The target is the Holliday junction branch migration complex subunit RuvA from Candidatus Dojkabacteria.

Target sequence: MIGYLQGVIIDIMHDTIIIGTNGVGYRVDTKASKLSINEEISLYIHTHVREQELKLFGFATKQELGLFEMLITVSGVGPKLAMALVSSLGYDEIVSAIIEGQPKLLKSPGIGQKTAERIIIDLKSKLKQSAHQGVLNGRKTANPAQDEVHDALIGLGFSETEISKALESIDPQLDAGNLIKEALKVIRNKSNN

Starting binder sequence: SLSPRQRRELAEFRAENRAYVPSPLSDRVLEAMIENGFDFIPPNAPAPLREPLFALFRRARRR

All structures and effects on binding described here come from a computer model, not from experiments.

What happens when the starting binder, our first template, takes G to S at position 37 and F to G at position 38?

Prediction: The pair is expected to hurt, and the model cannot place the variant reliably. In the template's loop, the G37 backbone hydrogen-bonds to target R188, while F38 lies against target F158, L184 and R188. Losing the ring probably uncovers a hydrophobic patch, though serine could also disturb the turn.

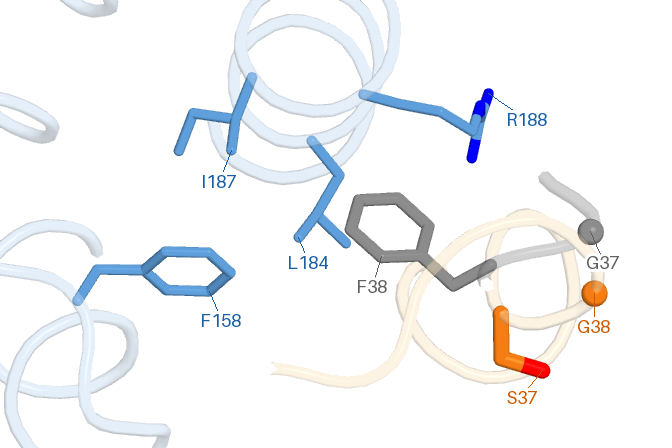
G37S and F38G near target F158, L184, I187 and R188, with old side chains gray, new ones orange and target residues blue. The close-ups each come from a single predicted structure, whose polar contacts are dashed; only those that persist from model to model count as bonds in the text.

How does M to Q at position 33, in the binder's second helix, compare?

Prediction: Binding is expected to stay about the same, so the template keeps methionine. M33 touches target F158 and L184, whereas glutamine retains only L184. Binder N36, F38 and F40 also lose contacts, but P22 and L25 gain some, which may compensate.

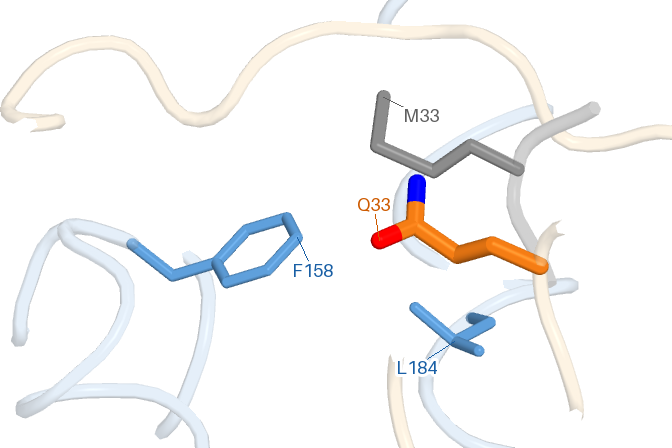
M33Q beside target F158 and L184.

In the same helix, what does R to E at position 28 do?

Prediction: Little change is expected, and the template stands. Arginine only grazes target A176, G177 and I180, and glutamate grazes the last two, while binder L25 gains A152 and I180. With neither side chain well engaged, the charge seems to matter little.

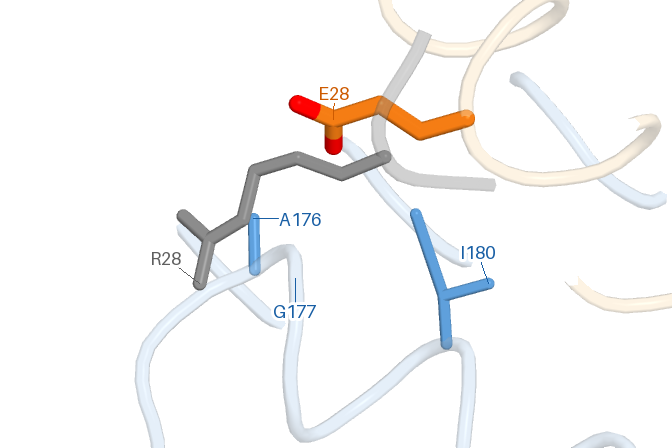
R28E near target A176, G177 and I180.

Suppose we combine M to S at position 33 with N to S at position 44 of the binder?

Prediction: This is expected to hurt badly, and no dependable binding arrangement emerges. Serine is probably too short to cover target F158 and L184 as M33 does. Loop residue N44 rests on target G157 and forms a backbone hydrogen bond with it, which serine could in principle keep. Either substitution may be responsible.

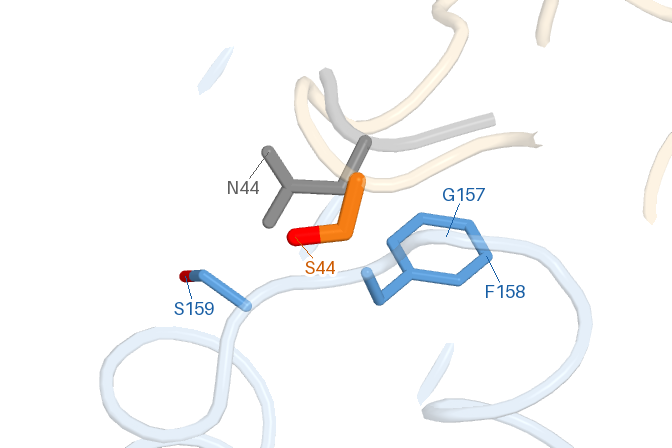
N44S near target G157, F158 and S159, with the variant laid onto the template's pose.

What about M to L at position 33, together with A to V at position 47 in the binder's third helix?

Prediction: These substitutions are expected to hurt, and the variant's placement is uncertain. Branched leucine may fit target F158 and L184 less easily than unbranched methionine or glutamine. However, A47 has no consistent target contact, and valine there could disturb the binder's own helix, so the cause stays open.

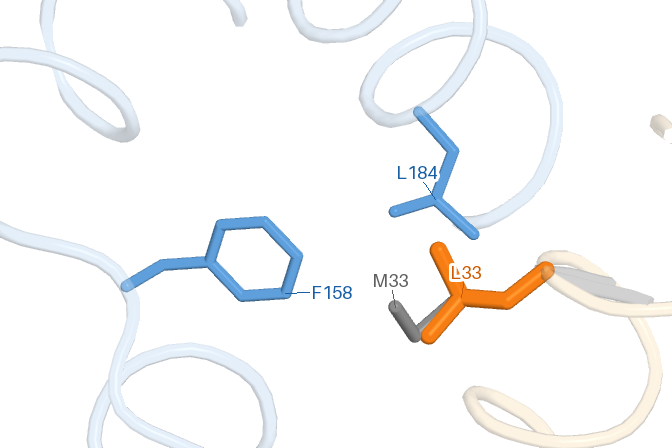
M33L beside target F158 and L184, with the variant laid onto the template's pose.

At the end of the binder's second helix, what comes of N to L at position 36?

Prediction: Leucine is expected to help greatly, and this variant becomes the template. The backbone hydrogen bond to target R188 survives, and the new side chain settles against target L184 and K185. Its nonpolar surface plausibly suits both the leucine and the lysine's hydrocarbon stem. Binder L25 also gains target V149, and binder E35 forms a salt bridge with K181.

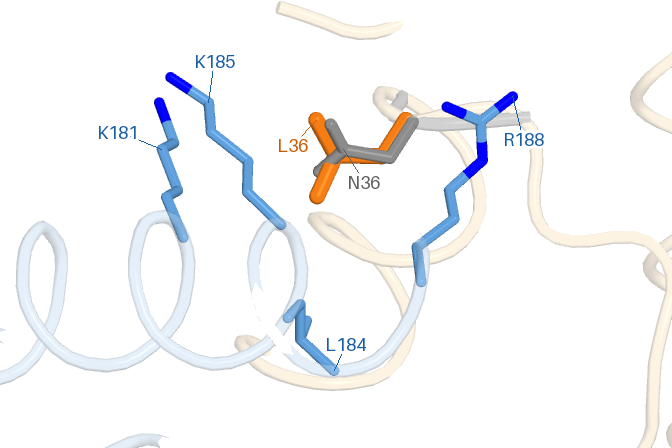
N36L among target K181, L184, K185 and R188, with the old binder laid onto the new pose.

Along that helix, how do R to Y at position 28 and A to V at position 32 fare?

Prediction: Together they are expected to help, and both enter the template. The old side chains merely brush the target. Now Y28 lies against target G177, I180 and K181, and V32 against I180, K181 and L184. Fuller coverage of this target helix appears to outweigh losing the E35 salt bridge and binder F40's contact with R188, though neither substitution can be credited alone.

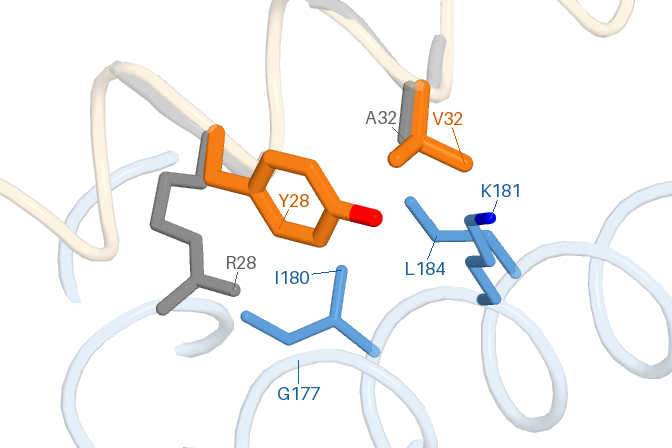
R28Y and A32V against target G177, I180, K181 and L184, with the old binder laid onto the new pose.

What follows from P to Y at position 42 and P to E at position 46, both in a binder loop?

Prediction: The variant is expected to hurt severely and is set aside. P42 nestles against target L156, G157 and F158, but tyrosine meets E162 instead. P46's faint contact with target G155 and L156 disappears, the binder shifts, and its F40 and P43 lose S191 and E162. The prolines may hold the loop in a shape that fits.

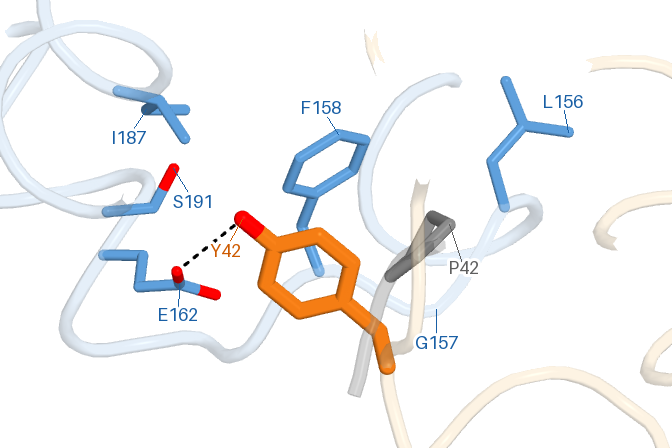
P42Y with target L156, G157, F158, E162, I187 and S191.

And if the binder's loops receive R to H at position 18 and F to Q at position 38?

Prediction: The combination is expected to hurt, leaving the template as it is. Neither residue at 18 holds a target contact. Q38 only skims target R188, giving up the ring's contacts with F158 and L184, although binder L36 now leans on R188. The missing hydrophobic ring is the likelier cause, but it is not tested alone.

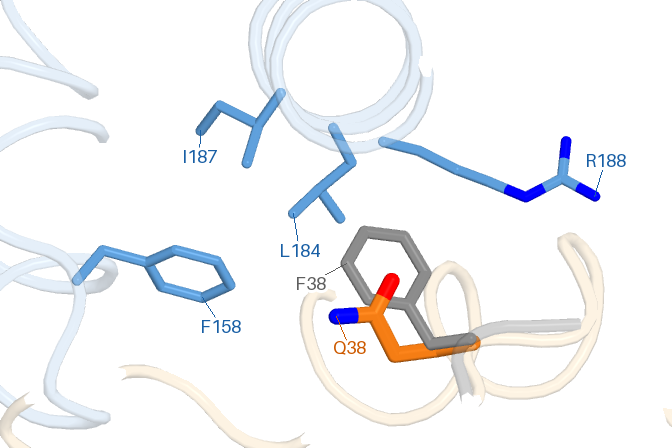
F38Q near target F158, L184, I187 and R188.

What is the effect of P to A at position 43 in the binder's loop?

Prediction: Alanine is expected to make little difference and is not adopted. Proline rests against target E162, while alanine lightly touches G157 in a shifted pose. This suggests that the E162 contact is dispensable.

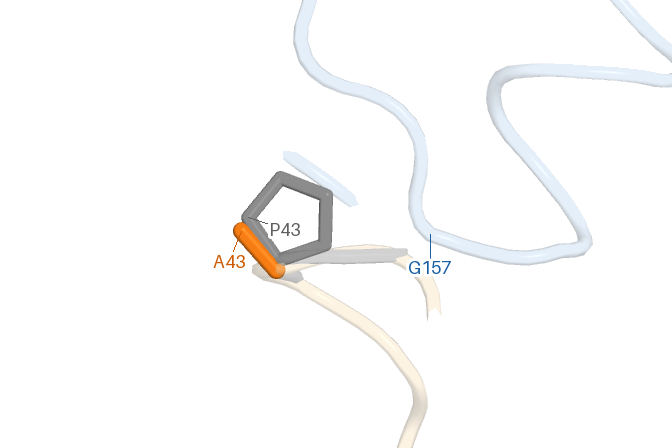
P43A near target G157, with the old binder laid onto the new pose.

Where do R to E at position 18 and Y to S at position 28 take the binder?

Prediction: They are expected to hurt a great deal, and neither is kept. Position 18 again makes no lasting contact, while serine loses the tyrosine's hold on target G177, I180 and K181. A small side chain probably leaves that surface bare, though the charge reversal at 18 may contribute.

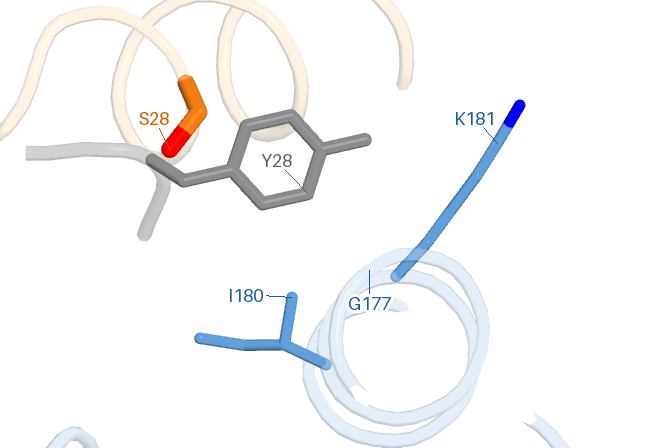
Y28S near target G177, I180 and K181.

How does the binder respond to N to D at position 44 and A to P at position 47?

Prediction: This pairing is expected to hurt markedly, and the model finds no trustworthy placement for it. Aspartate puts a negative charge where N44 meets the backbone of target G157. Proline could reshape the start of the third helix, even though A47 has no regular target contact. Either might unsettle the loop.

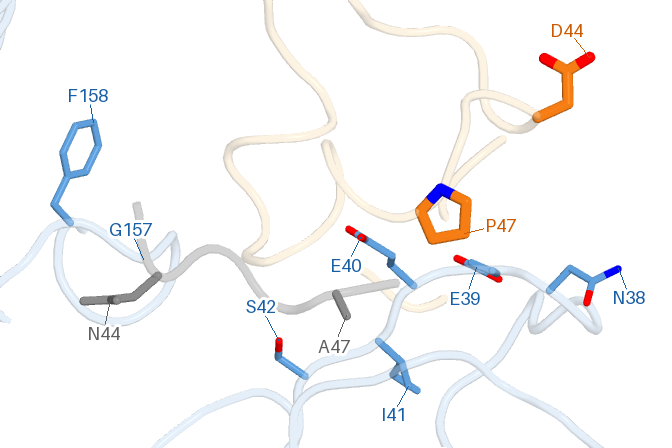
N44D and A47P with target N38, E39, E40, I41, S42, G157 and F158, the variant laid onto the template's pose.

Early in the binder's second helix, what does L to F at position 25 bring?

Prediction: Phenylalanine is expected to hurt, so leucine stays. The ring keeps leucine's contacts with target E148, A176 and I180 and adds A152, but the pose moves. The contacts alone do not explain the result, though the extra bulk may compromise the fit elsewhere.

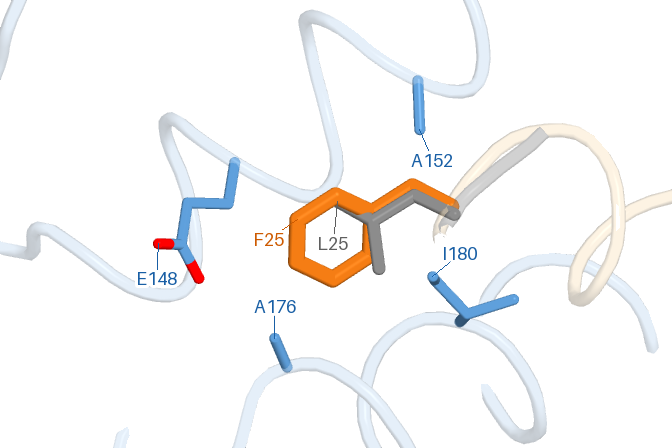
L25F among target E148, A152, A176 and I180, with the old binder laid onto the new pose.

What does R to Q at position 18 of the binder do on its own?

Prediction: It is expected to help, giving a new template. Neither side chain makes steady contact with the target, so the effect seems indirect. The pose shifts, and in the binder's first helix R7 forms a salt bridge with target E93 and R14 with D92, while L25 loses I180. The charge pairs may explain the gain, but why glutamine brings them about is unclear.

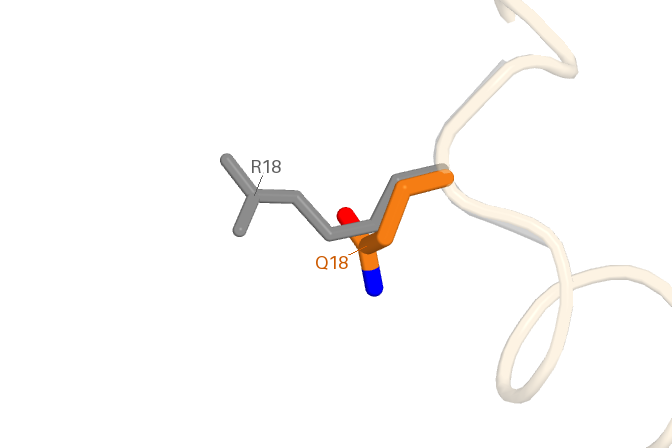
R18Q with the old binder laid onto the new pose and no target residue close enough to draw.

At the start of the binder's second helix, how does P to Y at position 24 turn out?

Prediction: Tyrosine is expected to hurt substantially and is not retained. P24 sits against target L127, whereas the larger ring only brushes E148. The binder moves, its S26 gaining target L156 while the R7 and R14 salt bridges break. Compact, rigid proline may be what lets the helix seat in the template's orientation.

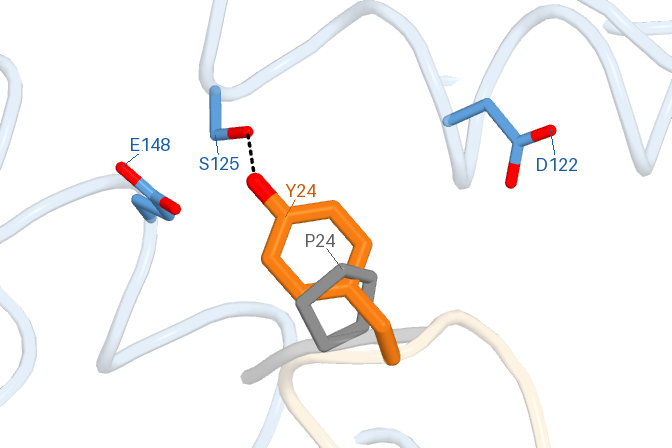
P24Y near target D122, S125 and E148, with the old binder laid onto the new pose.

In the binder's first helix, what results from L to N at position 10 and R to H at position 14?

Prediction: These are expected to hurt heavily, and the template remains. L10 just reaches target D92, while R14 lies on Y91 and pairs with D92. Neither replacement keeps a contact. In the shifted pose, binder L25 regains I180, but R7 loses E93 and Y20 loses L156. Shorter, mostly neutral histidine probably cannot replace arginine's charge pair, and asparagine may also weaken the helix.

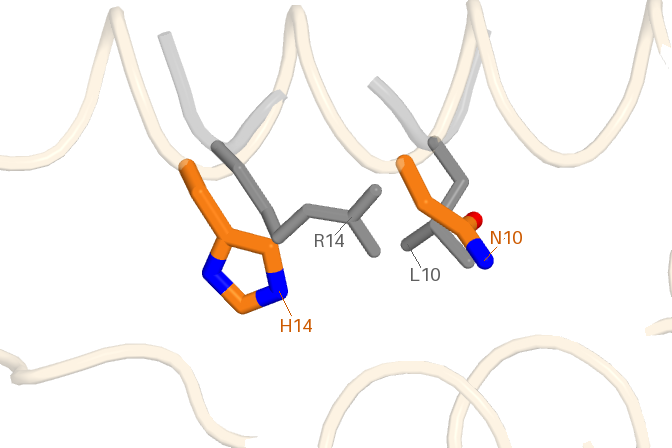
L10N and R14H with the old binder laid onto the new pose and no target residue close enough to draw.

The best design overall therefore carries R to Q at position 18, R to Y at position 28, A to V at position 32 and N to L at position 36. It is predicted to bind far better than the start, with a confidently modelled interface.

Final binder sequence: SLSPRQRRELAEFRAENQAYVPSPLSDYVLEVMIELGFDFIPPNAPAPLREPLFALFRRARRR

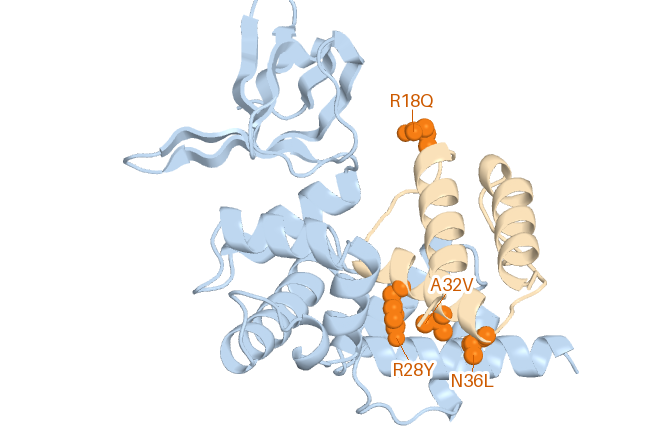
The whole final complex, with the target pale blue, the binder pale orange and side chains that differ from the start as orange spheres.

What, then, does this target want? The predictions favor nonpolar coverage of its L153, L156, F158, I180 and L184 and the stems of K181 and K185. Binder V29, L30, V32, M33, L36 and F38 supply it, with glutamine tolerated at 33. They also favor a large aromatic at 28, where the final tyrosine touches target S96, I99, G177 and I180 and hydrogen-bonds to E100.

Around this core, the favored design keeps backbone hydrogen bonds from binder L36 to target R188 and from N44 to G157, with a compact proline at 42. Neutral glutamine at 18 accompanies a pose in which binder arginines 7 and 14 meet the target's acidic E93 and D92.

The predictions discourage larger rings at binder positions 24 and 25. On the less certain evidence of paired substitutions, they also discourage stripping the rings from 28 and 38, replacing R14, or remodelling the stretch through 42, 44, 46 and 47.